Researcher: The starting design is a nanobody with this sequence: DVQLVESGGGLVQAGGSLGLSCAASGTISDLDVVGWYRQAPGKQREMVATSILGDIRYYADSAKGRFTISRDNAKNTVYLQMNSLKPEDTAVYYCNYRSPGSPYSSQQYWGQGTQVTVSS

Its target is an HTH gntR-type domain-containing protein from Facklamia, possibly just one domain of it: MNFTSNQPIYTQIIEQVKDRIIRGDYPPGYQLPSRRQLAQEWKVNPNTVQKAFKEMEDLAIIVTPPNRPSIVTTDQVCLRQLKNEALVHSLQALCYLVRDLDMDLETVIDQLRQKYQVNKEEIKHVTDSKPK

Structure prediction before any mutation:
């Protein structure tokens, strides 16, 4: 796991877990590595991982039953909200860039359409793929 | 930094209604994710309702049909109208704010919570 220096490490852990959930690498009910295992694998302070887990629990994207490992939520409403939030974030970032660069919107839409077609042929079922 | 202050909690009989408000110290836009979460004693916090793009709303199954999230961006305020309240709705209700247009979208802000108690 490579972390940037311009964001708190715990927020990058949350983003990485969210991304794995959205991509399907962590399906609903998936048992996350323990905080200790994740700290060792990702080479981060255990207290930082604990903070990330607490925030993910508060957002209800993971569930930690008493004396049990944390799992990805099985709440389909939460999962749909998470995916839509990620899509909206990407669309807004693109919209700001298009406006800042004074680009033609129709040109950007055509490029997006073309890019999507190439990816569809090579990387189908990205959201349905099993972790490798 | 955004500060969130919830209000409108209290004691209500089963079948009753309450309206919760959450005032934000900063500007809320349609791109921001705002929501209501609740936590009963001994339980993990759970999502009740969230709103994004102003028009897209998500409700927990336990809240669907009884609760309505809304917002007034001009007043930087988020609302939760709760109808047909049940004792199972008893919890501390928390307002949550996230800005998904930020590279720090994993950072979020919580209010201090407002107690809702539904008597049988």

How does the nanobody sit?

Modeller: Mostly against helices. Numbering sequentially along each chain, its CDR2 covers the target's V77 to V88 stretch, while R98 in CDR3 forms a salt bridge with target E85. Framework Y37 and W110 lie against target L59, and framework Q44 hydrogen-bonds to the backbone of target E57, I62 and T64. These structures and all outcomes are computed, so they are plausible guesses rather than measurements.

Researcher: Each step is compared with the reference, the best design so far. What about binder substitutions Y58→F and S102→G? Y58 touches target V77, R80, Q81 and N84, hydrogen-bonding to the last; S102 in CDR3 has no stable partner.

Modeller: The pair ranks higher and becomes the reference. F58 keeps the packing without the hydrogen bond, G102 grazes target H89, and binder R98 gains a hydrogen bond to target Q81. The hydroxyl seems dispensable, though neither substitution can be credited alone.

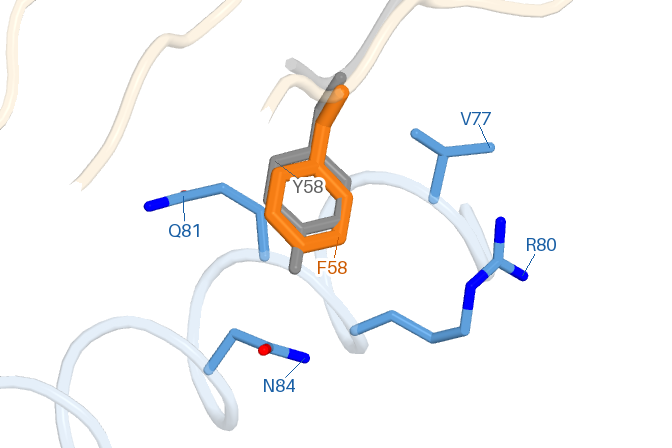
Y58→F beside target V77, R80, Q81 and N84, with the old side chain gray, the new orange and the target blue. Only one of the repeated predictions is pictured each time, with dashes for its possible hydrogen bonds; only those that persist from model to model count as bonds in the text.

Researcher: And Q108→N in CDR3? The glutamine hydrogen-bonds to target E55 and rests against target L59.

Modeller: It is predicted to strengthen binding and is kept. N108 retains the bond and packs against E55 instead of L59. The shorter amide may fit that carboxylate more neatly.

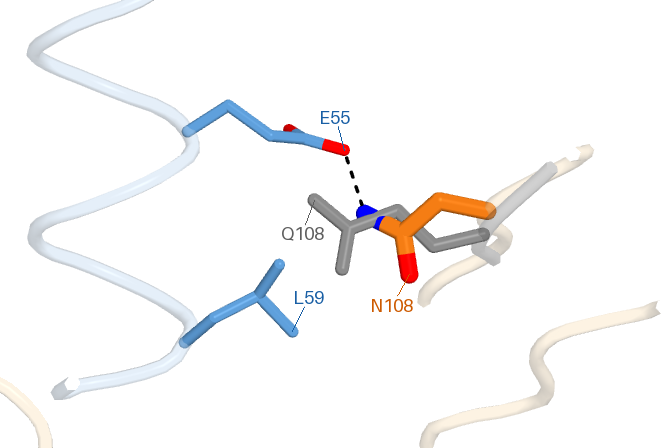
Q108→N with target E55 and L59.

Researcher: I56 in CDR2 only brushes target N84. What does I56→M do?

Modeller: The ranking hardly moves, so the reference stands. Methionine lies more fully against N84, apparently to little benefit.

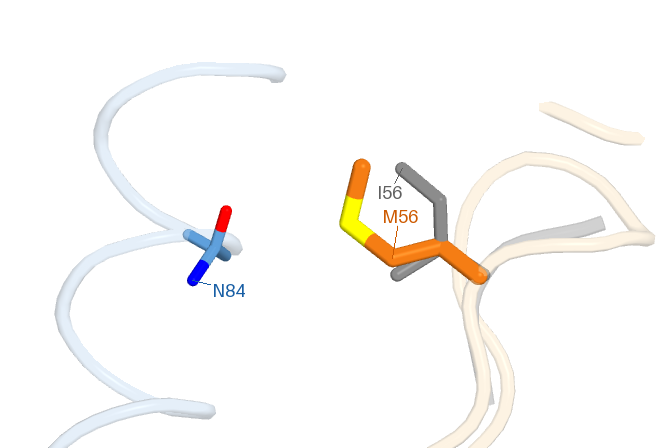
I56→M with target N84.

Researcher: What about P100→L, where the CDR3 proline rests on target H89 and Q92?

Modeller: The modelled interface deteriorates sharply, and proline stays. Leucine meets target E85 and V88 instead, and binder R98 loses its bond to target Q81. Proline's rigid ring may help position the loop.

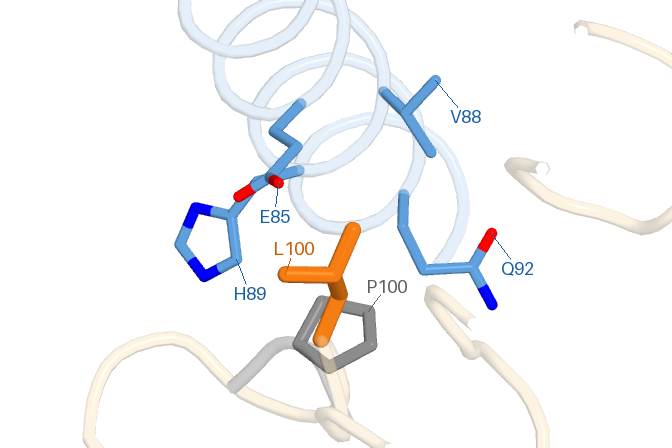
P100→L with target E85, V88, H89 and Q92.

Researcher: How do V33→N and T50→N fare? V33 in CDR1 touches target E85, and T50 in CDR2 touches target Q81.

Modeller: They underperform in silico and are dropped. Both contacts persist and N50 hydrogen-bonds to Q81, but binder R98 loses its own bond there. That may be a poor exchange, although the two substitutions cannot be separated.

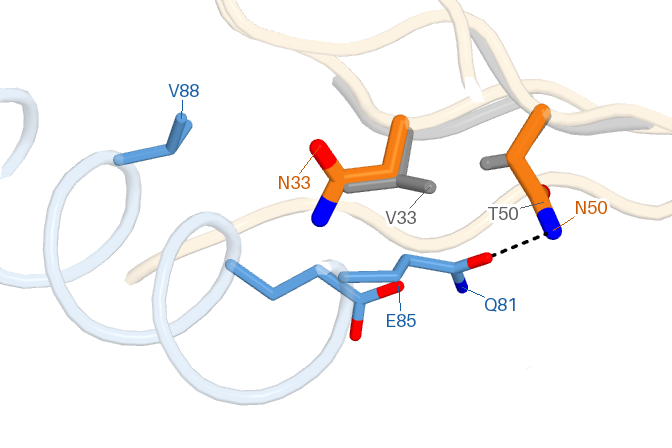
V33→N and T50→N with target Q81, E85 and V88.

Researcher: Suppose that valine against target E85 changes by V33→T, alongside D32→Y, where the aspartate has no lasting contact.

Modeller: The modelled interface improves, and both join the reference. T33 keeps the packing and adds a hydrogen bond to E85, while Y32 finds no steady partner. Threonine offers valine's branched shape with a hydroxyl, which plausibly suits the carboxylate, but Y32 could contribute indirectly.

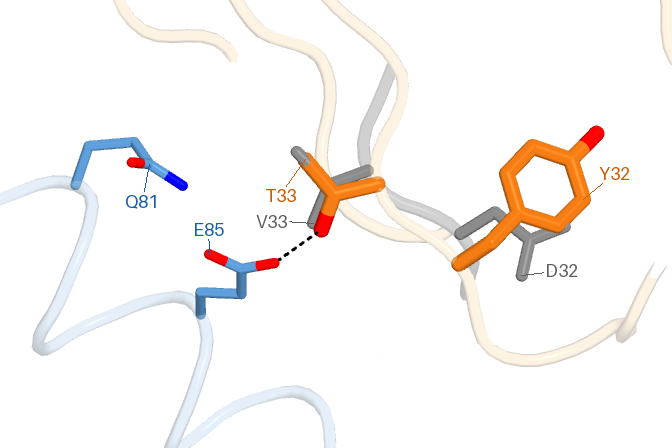
V33→T and D32→Y with target Q81 and E85.

Researcher: In CDR3, N96 skims target L59 and G101 skims target H89. What happens with N96→D and G101→A?

Modeller: This step ranks lower and is discarded. D96 still skims L59, A101 brushes target Q7, and binder Y104 gains contacts with target D19 and I22. The contacts don't explain the decline.

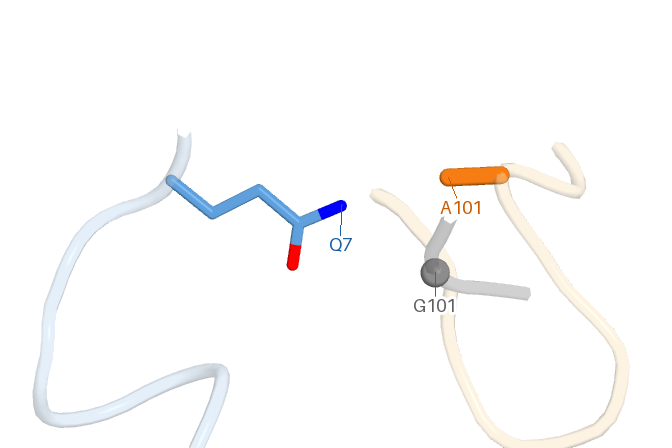
G101→A with target Q7.

Researcher: And F58→G with R98→E? F58 covers target V77, R80, Q81 and N84; R98 touches target L59 and pairs with target E85.

Modeller: Together they are predicted to weaken binding greatly, and neither is kept. The nanobody cannot be placed with confidence. Losing the ring and turning an acid toward E85 could each be responsible.

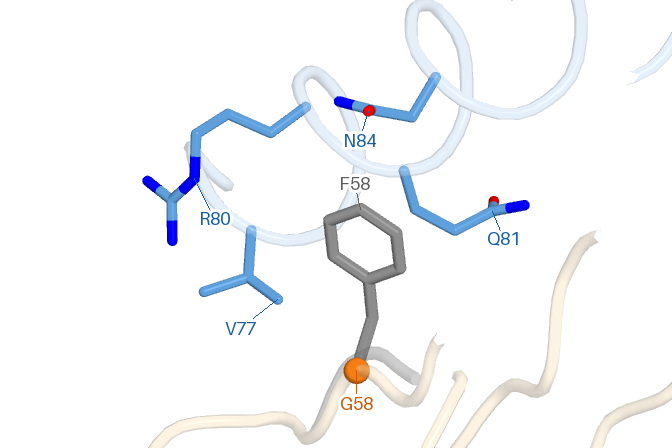
F58→G overlaid on the reference pose, with target V77, R80, Q81 and N84.

Researcher: What of N108→D, at the amide that hydrogen-bonds to target E55?

Modeller: It ranks far lower, so asparagine remains. D108 touches target L59, but the hydrogen bond gives way to a negative charge beside E55. Since the side chains are similar in size, repulsion and the lost donor are the likely causes.

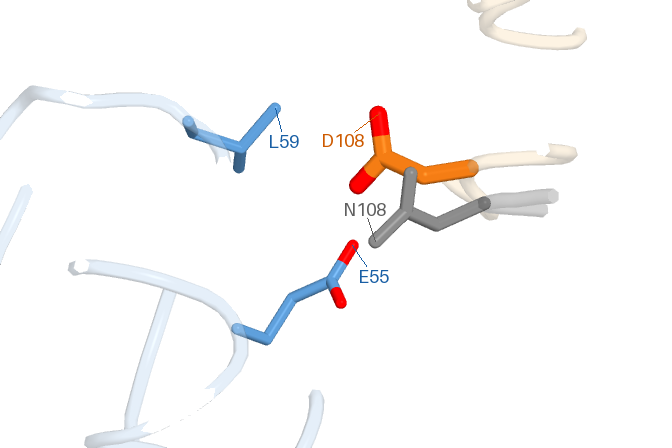
N108→D with target E55 and L59.

Researcher: How about I52→V and P103→E? I52 in CDR2 lies across target N84, E85 and V88; P103 in CDR3 grazes target N6 and Q7.

Modeller: They rank about level with the reference, which stays. V52 retains only V88, and E103 grazes the same residues as proline. Somewhat less bulk at 52 appears tolerable in this pairing.

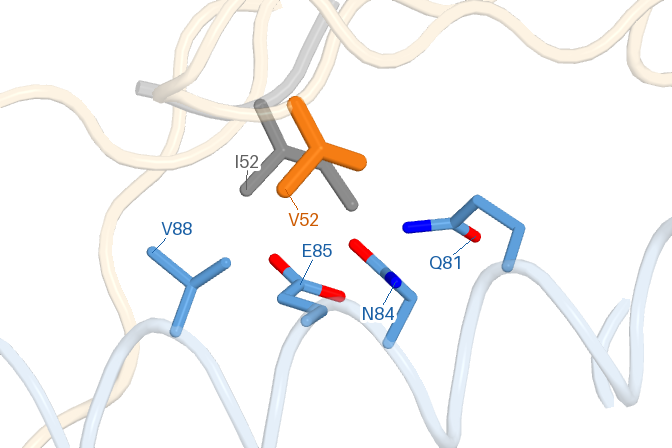
I52→V with target Q81, N84, E85 and V88.

Researcher: Consider R98→E with Y104→F. The arginine contacts target L59 and E85, while Y104 in CDR3 now has no consistent contact.

Modeller: This is expected to hurt badly and is set aside. Again no reliable placement emerges. Both steps containing E98 end this way, suggesting repulsion from E85, though neither isolates it.

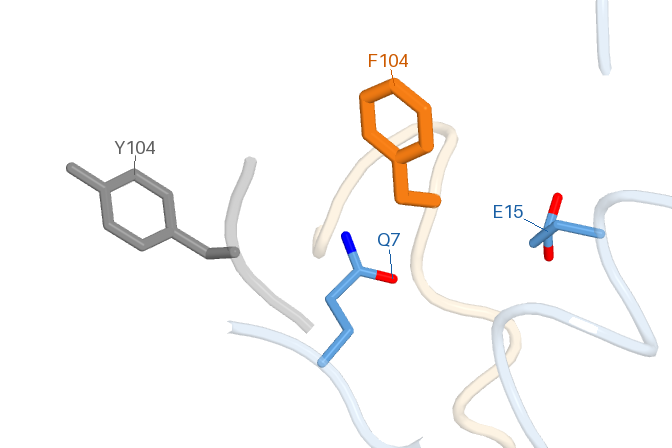
Y104→F overlaid on the reference pose, with target Q7 and E15.

Researcher: What if that salt-bridging arginine changes by R98→T, together with Y59→W, where the CDR2 tyrosine brushes target V77?

Modeller: The pair underperforms in silico, leaving the reference unchanged. W59 still brushes V77, T98 scarcely reaches target L59 and E85, and binder T50 loses its packing against target Q81. The missing salt bridge is a likely contributor.

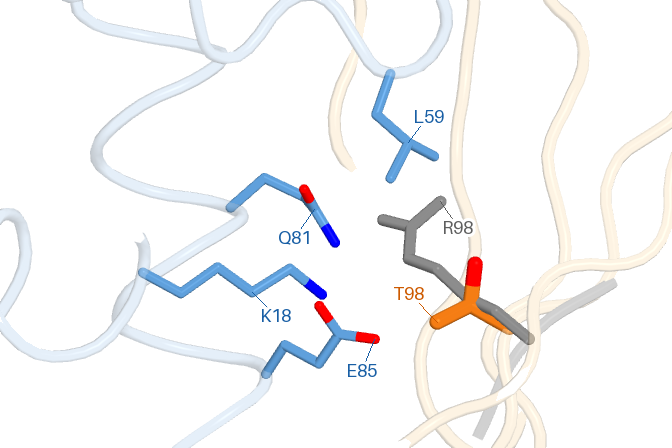
R98→T with target K18, L59, Q81 and E85.

Researcher: S106 in CDR3 lightly touches target Q7, T11 and E15. What does S106→K bring?

Modeller: Little predicted change, so it isn't adopted. Lysine packs against T11 and E15 and forms a salt bridge with the latter. Perhaps the cost of ordering and desolvating it offsets the attraction.

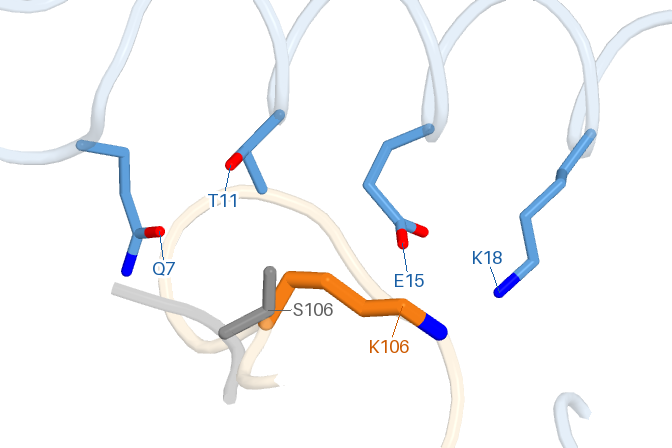
S106→K with target Q7, T11, E15 and K18.

Researcher: And F58→W, at the ring spanning target V77, R80, Q81 and N84?

Modeller: The modelled interface deteriorates severely, and phenylalanine stays. Tryptophan keeps only Q81 and N84, while binder I52 loses target N84 and E85. The larger ring probably disturbs how CDR2 seats.

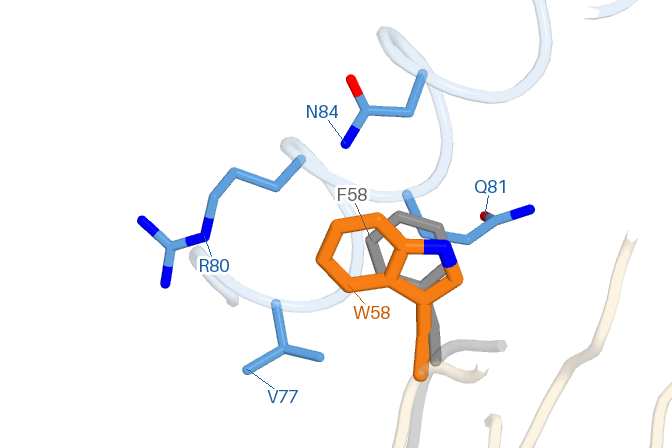
F58→W with target V77, R80, Q81 and N84.

Researcher: What about F58→I on that same patch, plus P100→L, where proline rests on target H89?

Modeller: They rank lower and aren't carried forward. I58 holds only target Q81 and N84, L100 just grazes target E85 and H89, and binder K64 approaches the similarly positive target R80. Lost packing at either position could matter.

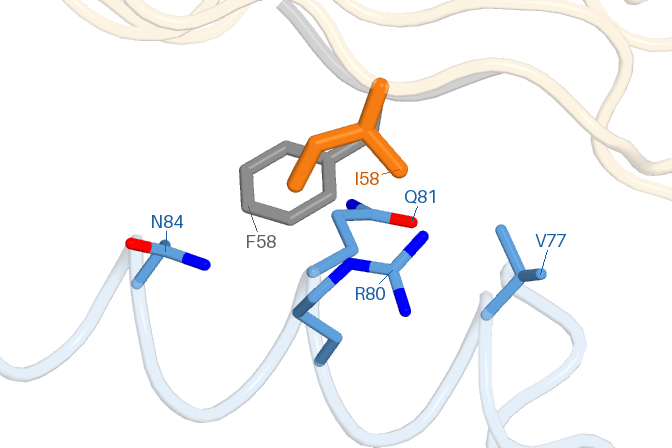
F58→I with target V77, R80, Q81 and N84.

Researcher: L53 in CDR2 lies against target V88 and Q92. How does L53→H fare?

Modeller: It performs about the same in silico, so leucine is retained. Histidine only skims V88, while the backbone of binder G101 gains a hydrogen bond to target H89, possibly compensating.

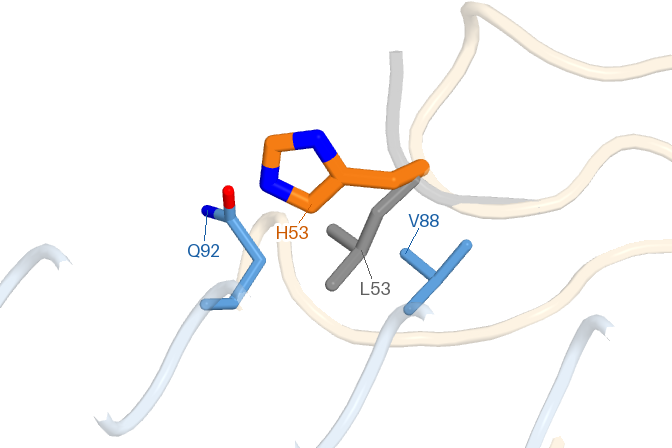
L53→H with target V88 and Q92.

Researcher: Which design is best overall?

Modeller: The one carrying D32→Y, V33→T, Y58→F, S102→G and Q108→N. It ranks far above the start, with a confidently predicted interface. Its sequence is: DVQLVESGGGLVQAGGSLGLSCAASGTISDLYTVGWYRQAPGKQREMVATSILGDIRFYADSAKGRFTISRDNAKNTVYLQMNSLKPEDTAVYYCNYRSPGGPYSSQNYWGQGTQVTVSS

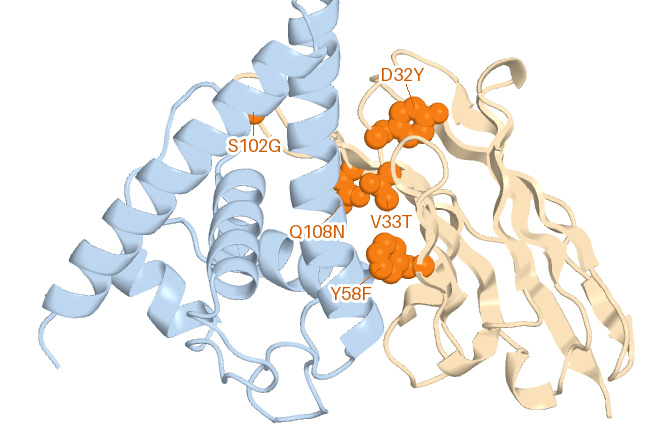
The final complex, with the target pale blue, the binder pale orange and side chains that differ from the start as orange spheres.

Researcher: What does this target want from a binder?

Modeller: The predictions favor complementing two target acids: E85 with arginine at binder position 98 and probably threonine at 33, and E55 with a short neutral amide at 108. They favor phenylalanine at 58 across target V77, R80, Q81 and N84, and proline at 100 against target H89. Framework Y37, Q44, R45 and W110 hold the target's E57 to T64 stretch, though no substitution probes them.

The predictions argue against acids at binder positions 108 and probably 98, tryptophan and probably non-aromatic residues at 58, and leucine at 100. Positions 52, 53, 56, 103 and 106 look more forgiving, but added contacts at 56 and 106, even a salt bridge, bring no expected gain in binding.